Antibody Fv design against a Bacillales acetyltransferase

This site on a Bacillales acetyltransferase poses a problem of mixed chemistry. Acidic and basic side chains lie among serines, threonines, prolines and valines, across both loops and strands, so a binder has to meet opposite charges, hydrogen-bonding groups and nonpolar surface within one footprint. All structures and binding outcomes here are computed predictions, and none is measured in an assay.

Target sequence: MFAVLKGALVFSVKTSSAGRLSRIAGKLSVKNKGELIIGRNVSFQGKPFPSSVSVEKGARLTIGDNVFFNYGLDIGCTHSITIGSNTIIGPMVNVIDSNFHPVDVEDRSRSKTIVIEENVWIGRGAVILPGVTVGAGSVVAAGSIVTRDIPPSVLAGGTPAKVIREIKVPGEWIRRYN

Starting Fv, heavy and light variable domains: VH: QVQLQESGPGLVAPSQSLSITCTVSGFSLTDYTINWVRQPPGKGLEWLGMIFHDGYKKYNSALKSRLSISKDNSKSQVFLKMNSLHTDDTARYYCARMERLVMDYWGQGTTLTVSS VL: DIVLTQSPASLSASVGETVTITCRASGNINNRLAWYQQKQGKSPQLLVYYATNLADGVPSRFSGSGSGTQYSLKINSLQPEDFGSYYCQHYYNYPSTFGGGTKLEIK

Co-folded model of the target and the binder:
Amino acid sequence: MFAVLKGALVFSVKTSSAGRLSRIAGKLSVKNKGELIIGRNVSFQGKPFPSSVSVEKGARLTIGDNVFFNYGLDIGCTHSITIGSNTIIGPMVNVIDSNFHPVDVEDRSRSKTIVIEENVWIGRGAVILPGVTVGAGSVVAAGSIVTRDIPPSVLAGGTPAKVIREIKVPGEWIRRYN
Amino acid sequence: QVQLQESGPGLVAPSQSLSITCTVSGFSLTDYTINWVRQPPGKGLEWLGMIFHDGYKKYNSALKSRLSISKDNSKSQVFLKMNSLHTDDTARYYCARMERLVMDYWGQGTTLTVSS
Amino acid sequence: DIVLTQSPASLSASVGETVTITCRASGNINNRLAWYQQKQGKSPQLLVYYATNLADGVPSRFSGSGSGTQYSLKINSLQPEDFGSYYCQHYYNYPSTFGGGTKLEIK
């Protein structure tokens, strides 16, 4: 109850749109200079380590329904980040769509947009870099650095992350945080 | 600047094998997934399969037993191989780059005719 | 495998008219739907992704809509360059499949 009341109060002021039953436990810093859209039943943990969400001017962060963010979250949105419904984000995860300037010639055809699709599980300490799409139902192993797209319904991991194997989940199966 | 170009044999007899090469430029195969799609004359599009930036592959389940996709990153080439051809394999074959899980750039396609 | 059924299979319309093409999926694809345009003798080109998002450079007279199993592509104020074939594609799971296509012809 109190976490839901805290979520309602904070998000009514800090977001462009927020669904019902969203909650905050512990400390969450929200710095929204752009567009921040949050669905229903979105949970942010901010203890024992604070979580942070920033949306720069002209940027858009969209979060679906039933998304769980564990503590130590750092979302830095300077272009566009979408996080799909029923996705679980582990502790200390970074999602950064900041301009990444390569050592050599920039690939201007590559989108900087990050899309984490629905039913995804991002393991503790993973980093999601600009231009990455993580396909629906996939799992990113703890500590991974995701530099390129991950197909749907796979386990991927490593630095850089690569597909390890397929995951077998029914189409209606929904991840739940416990 | 992003370009894909398919090249293949044009005409092949039934029961033989097909090899089509997709040569890309303006981007690296270590950064992008390549899809293969075919289109029989006067008909719709059929997804054949794909090869991811890291070499992970997926195939159309109906064709999996006859189909192989591989690549050479250093040559910027992707290869489609298909065994045991029959006349129903007559089609235009395309390779396409994937961005956001959809095909944003397509090659011009190359026509394969399977005829005795 | 998820089957996409497009309708109509063919459609005649005049320049300036508004048309709608539909794509029905045999199972929920959660907006993982793309639309492609293929002009006669040319390669397909991406119009719409994620059901509603226009690809770069696509005129605003095109719009995608729908959710679940029912999707539509709408073309307002048809132009001469809009005639050709249109395909929907799902990318919810693999194998990915295309709809059967809709041929849009000048009346």

Numbering runs sequentially along each chain and follows no antibody scheme. Binder residues are marked heavy or light, and all others belong to the target. Each trial makes one or more swaps in the template, the best design up to that point, and is compared with it.

The first trial, heavy p.Asp54Glu/p.Leu101His, decreases the binder's predicted affinity for the target. In the template, heavy Asp54 in CDR-H2 rests against Lys162 and hydrogen bonds to the Val163 backbone, while heavy Leu101 in CDR-H3 lies against Thr133. The variant cannot be placed reliably, so its contacts are unknown. A longer acid may overshoot the backbone, or a polar ring may replace leucine poorly, but the pair cannot be separated.

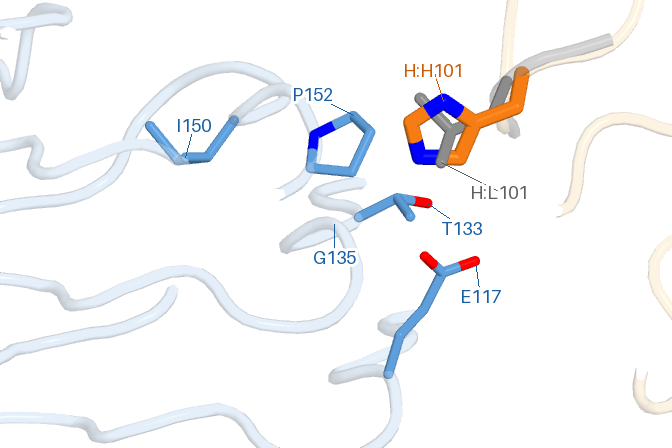
Heavy p.Leu101His with target Thr133, Ile150 and Pro152, the old side chain in gray, the new one in orange and target residues in blue. Only one of the repeated predictions is pictured each time, with dashes for its possible hydrogen bonds; the description keeps to bonds found in a majority of the models.

In the model, heavy p.Thr30Ile with light p.Arg32Leu appears to compromise binding. Heavy Thr30 only grazes Arg148, whereas light Arg32 in CDR-L1 forms salt bridges with Glu117 and Glu118. No dependable binding geometry emerges. Leucine cannot pair with those acids, which makes it the likelier cause, though neither swap is tried alone.

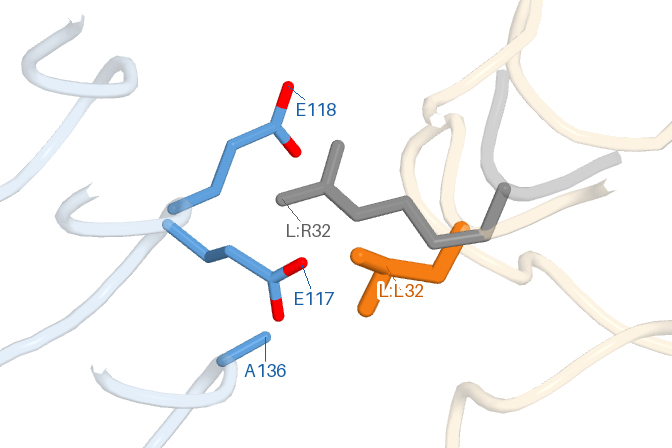
Light p.Arg32Leu with target Glu117, Glu118 and Ala136.

Here heavy p.Arg97Tyr is examined with light p.Tyr94Glu. Predicted binding is diminished. Heavy Arg97 in CDR-H3 hydrogen bonds to both the side chain and backbone of Ser109, and light Tyr94 in CDR-L3 covers Pro152. The variant's position on the target is uncertain. Tyrosine lacks arginine's spread of hydrogen-bond donors and glutamate offers proline no aromatic face, so either swap could be responsible.

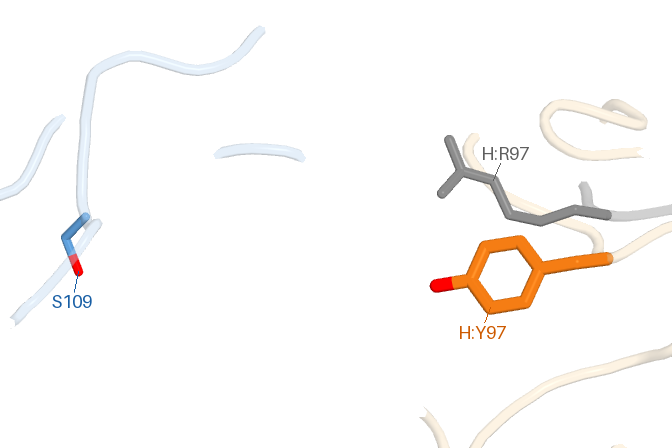
Heavy p.Arg97Tyr with target Ser109.

The heavy p.Tyr32Lys swap lowers the computed affinity. Heavy Tyr32 in CDR-H1 hydrogen bonds to Asp107, and although lysine could in principle pair with that acid, the model finds no convincing arrangement for the complex. Arg110 lies in the same target loop, so the added positive charge may be unwelcome, or the ring may be missed.

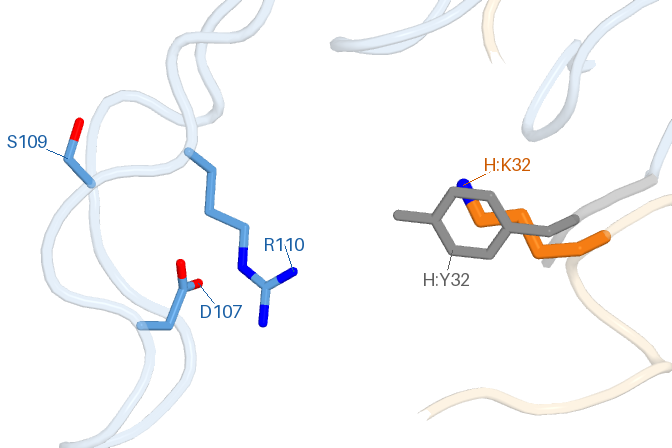
Heavy p.Tyr32Lys with target Asp107, Ser109 and Arg110.

Heavy p.Phe52Ile/p.His53Glu appears to weaken modelled binding. In the template's CDR-H2, heavy Phe52 sits against Pro151, and heavy His53 leans on Arg148 while hydrogen bonding to the Asp149 backbone. The variant has no trustworthy fit. Both rings are removed together, and glutamate's possible attraction to Arg148 does not appear to make up for the combined change.

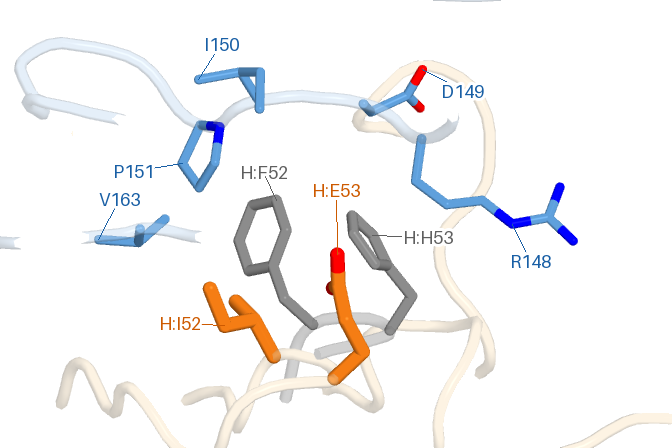
Heavy p.Phe52Ile/p.His53Glu with target Arg148, Asp149 and Pro151.

Heavy p.Arg100Asn is examined next, and predicted binding is reduced by it. Heavy Arg100 in CDR-H3 makes only glancing contact with Ser111, Thr133 and Asp149, yet its replacement leaves the docking unresolved. Such light contacts hardly explain the loss. Asparagine may simply be too small to occupy this space usefully.

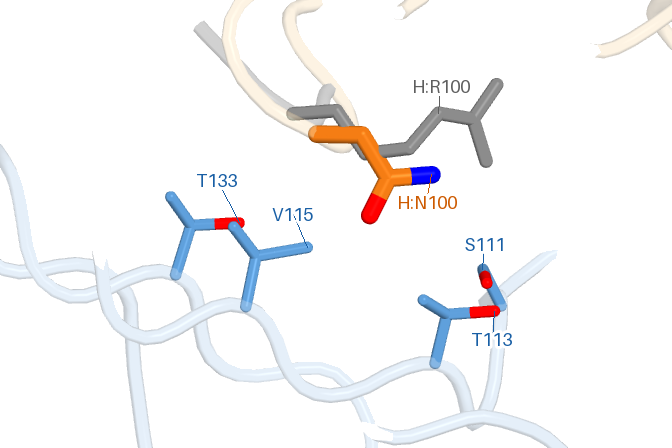
Heavy p.Arg100Asn with target Ser111, Thr113 and Thr133.

The heavy p.Phe52Pro swap decreases the expected affinity, and the complex is no longer modelled with confidence. It removes the aromatic face that meets Pro151. Proline also restricts the backbone and might distort CDR-H2, whose neighboring residues reach Lys162, Val163 and Glu166.

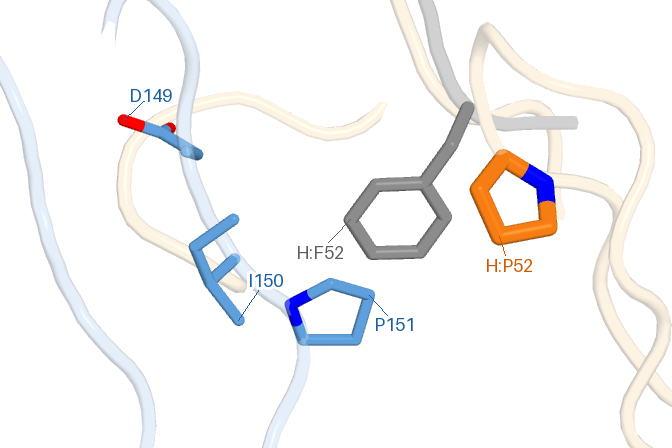
Heavy p.Phe52Pro with target Asp149, Ile150 and Pro151.

By prediction, heavy p.Arg100Ser with light p.Asn30His compromises binding. Serine shortens the side chain near Ser111 and Thr133, while histidine replaces the CDR-L1 amide that hydrogen bonds to Glu118. No clear placement results. The outcome resembles that of asparagine at heavy position 100, but the light-chain swap may contribute too.

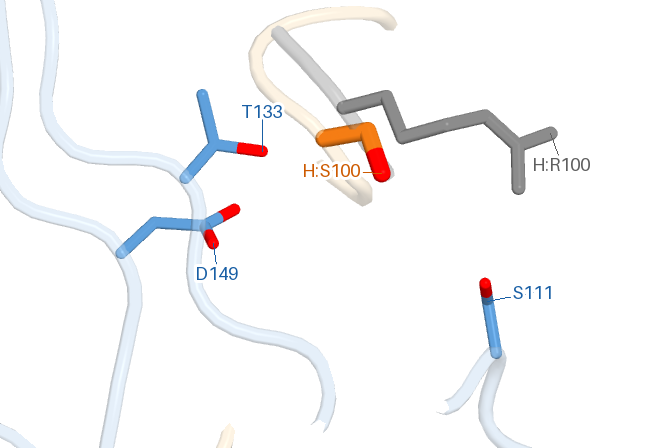
Heavy p.Arg100Ser with target Ser111, Thr133 and Asp149.

With heavy p.Asp31Glu/p.Leu101Ile, computed binding to the target is diminished. Heavy Asp31 in CDR-H1 forms a salt bridge with Arg148, and heavy Leu101 meets Thr133. The swaps preserve charge and hydrophobicity respectively, yet the variant's orientation is in doubt. This suggests that reach or branching matters at one or both positions.

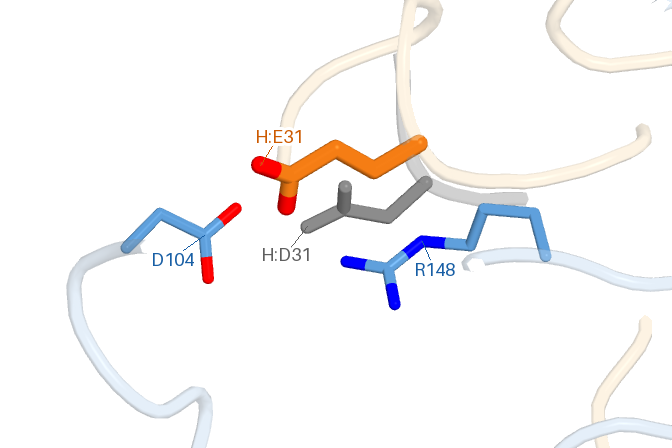
Heavy p.Asp31Glu with target Asp104 and Arg148.

The light p.Arg32Lys swap increases the predicted affinity. Lysine keeps arginine's packing against Glu117 and its salt bridges with Glu117 and Glu118, and elsewhere heavy Glu99 comes to rest against Arg110. The local contacts do not explain the gain, although a slimmer cation might let the Fv settle more closely. This variant becomes the template.

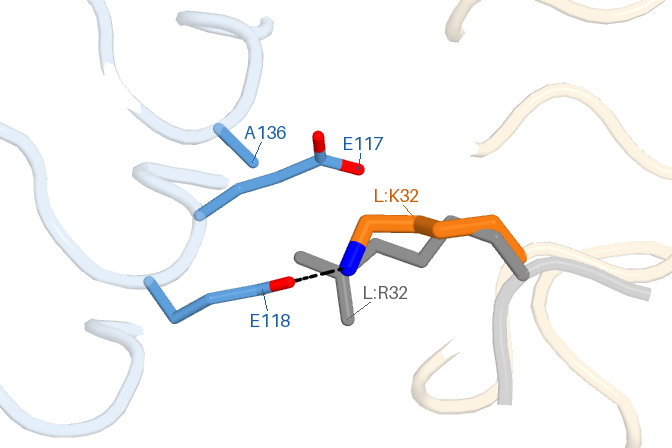
Light p.Arg32Lys with target Glu117, Glu118 and Ala136.

In the model, heavy p.Arg100His appears to boost binding greatly. In the current template, heavy Arg100 packs against and hydrogen bonds to Ser111, and its backbone bonds to Asp149. Histidine keeps these contacts, adds a hydrogen bond to Thr133 and nestles against Thr113 and Gly131. A compact ring that can both donate and accept hydrogen bonds seems to suit this hydroxyl-rich patch, filling it better than asparagine or serine could without arginine's length.

The effects spread further. Heavy Glu99 packs against Ser111, the heavy Leu101 backbone bonds to Asp149, and light Tyr50 meets Val115. Heavy His53 loses its bond to the Asp149 backbone and light Lys32 its salt bridge with Glu117. The swap is carried forward alongside light Lys32.

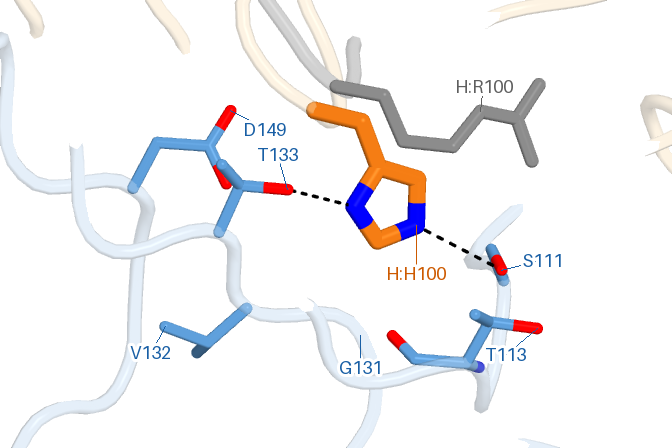
Heavy p.Arg100His with target Ser111, Thr113, Gly131, Thr133 and Asp149.

Here light p.Asn30Tyr is examined. Modelled binding is diminished by it. Light Asn30 both touches Glu118 and hydrogen bonds to it, whereas tyrosine keeps only the packing. The small amide probably puts a donor at the right distance from the carboxylate, which a bulkier ring does not reproduce. The template stays as it is.

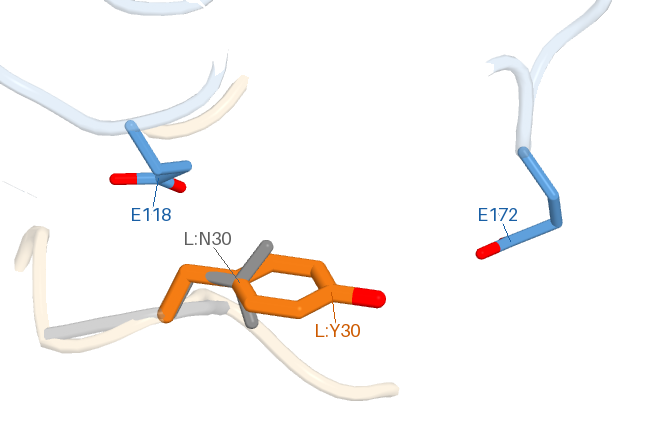
Light p.Asn30Tyr with target Glu118 and Glu172.

Heavy p.Asp54Ser/p.His100Arg sharply decreases the predicted affinity. Heavy Ser54 still touches Lys162 but lacks aspartate's charge and its bond to the Val163 backbone. Heavy Arg100 keeps the bonds to Ser111 and Asp149 but gives up the Thr133 bond and the packing on Ser111, Thr113 and Gly131. Heavy Tyr56 also leaves Pro151, heavy Glu99 stops packing on Ser111, and heavy Leu101 loses its backbone bond to Asp149. Since histidine alone gives a large computed gain, its removal probably explains much of the drop, and serine's share is unknown. Neither swap is kept.

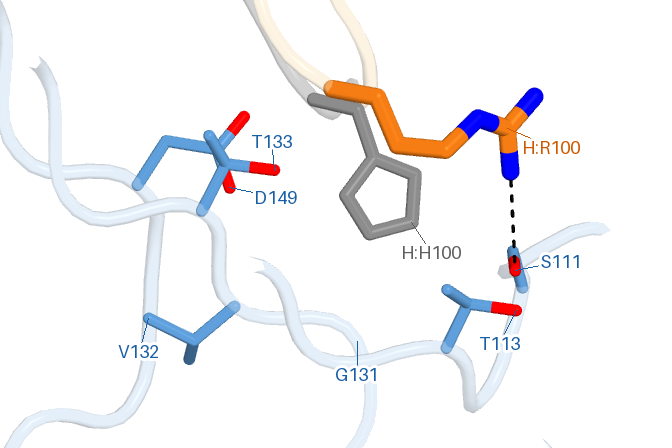
Heavy p.His100Arg with target Ser111, Thr113, Gly131, Thr133 and Asp149.

Heavy p.Phe52Met appears to compromise binding in the prediction. Methionine packs against Pro151 just as phenylalanine does, so the contacts alone do not account for the result. Together with the isoleucine and proline variants, it suggests that a flat aromatic face suits Pro151 better than aliphatic surface. Phenylalanine stays.

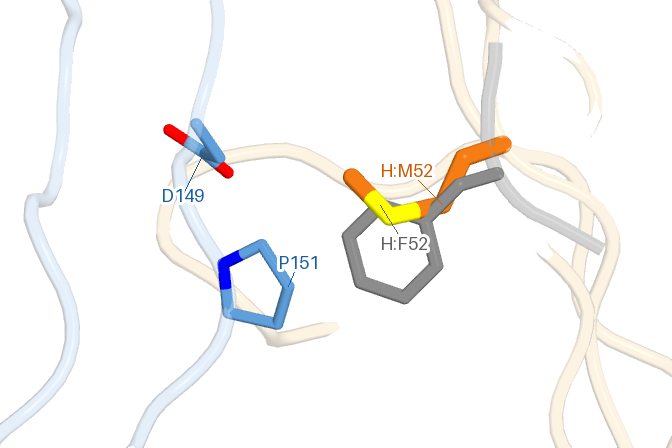
Heavy p.Phe52Met with target Asp149 and Pro151.

When heavy p.Tyr32Trp/p.His53Tyr is examined, predicted binding is enhanced. Heavy Trp32 trades tyrosine's hydrogen bond with Asp107 for packing against Arg110. Heavy Tyr53 keeps histidine's contact with Arg148 and adds hydrogen bonds to the backbones of Asp149 and Ala161. Aromatic faces generally pair well with arginine, and tyrosine's hydroxyl reaches farther than histidine's nitrogens. Either swap or both may supply the gain, and both enter the template.

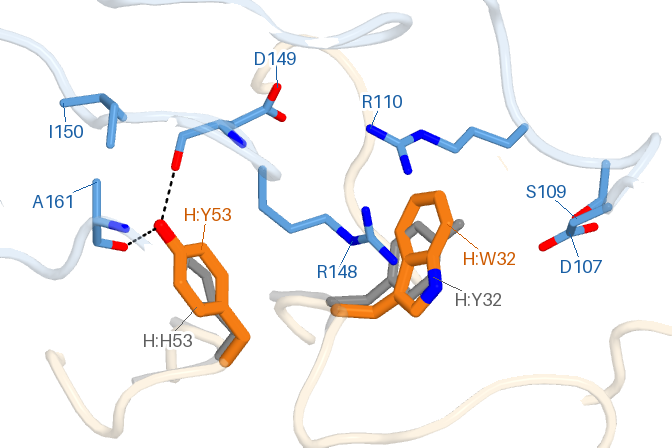
Heavy p.Tyr32Trp/p.His53Tyr with target Asp107, Arg110, Arg148, Asp149 and Ala161.

The best design overall carries heavy p.Tyr32Trp/p.His53Tyr/p.Arg100His and light p.Arg32Lys. It is predicted to bind far better than the starting Fv, and its interface is modelled with confidence.

Final sequence: VH: QVQLQESGPGLVAPSQSLSITCTVSGFSLTDWTINWVRQPPGKGLEWLGMIFYDGYKKYNSALKSRLSISKDNSKSQVFLKMNSLHTDDTARYYCARMEHLVMDYWGQGTTLTVSS VL: DIVLTQSPASLSASVGETVTITCRASGNINNKLAWYQQKQGKSPQLLVYYATNLADGVPSRFSGSGSGTQYSLKINSLQPEDFGSYYCQHYYNYPSTFGGGTKLEIK

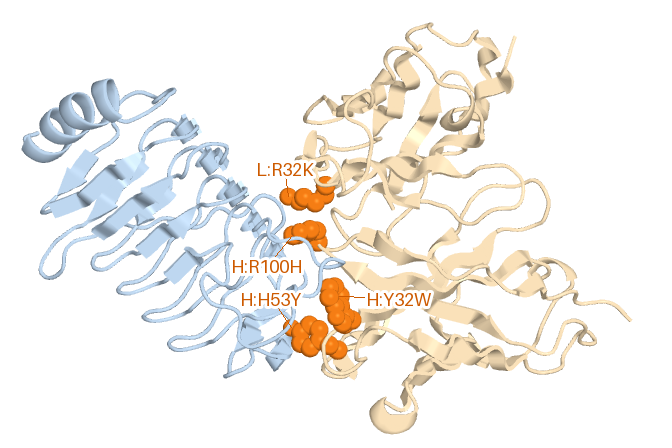
The whole final complex, with the target in pale blue, the binder in pale orange and side chains that differ from the start as orange spheres.

The predictions favor, most clearly, histidine at heavy 100, where its polar ring fits among Ser111, Thr113, Gly131 and Thr133. They also favor aromatics along the heavy chain, with phenylalanine at 52 on Pro151 and, as a pair, tryptophan at 32 on Arg110 and tyrosine at 53 on Arg148. Against Glu117 and Glu118, the preferred light-chain residues are lysine at 32 and a small hydrogen-bond donor, asparagine, at 30.

The supporting contacts are less firmly tested. Heavy Asp31 meets Arg148, heavy Asp54 meets Lys162 and Val163, heavy Arg97 meets Ser109, heavy Leu101 meets Thr133 and light Tyr94 meets Pro152, and all of these are changed only in paired swaps. Heavy Tyr56 and Lys58 at Glu166, and heavy Glu99 at Arg110 and Ser111, are never varied. The predictions argue against nonaromatic residues at heavy 52, lysine at heavy 32, small polar residues or a return to arginine at heavy 100, and a bulky ring at light 30. They also warn against assuming that a swap is harmless because it keeps charge or hydrophobicity.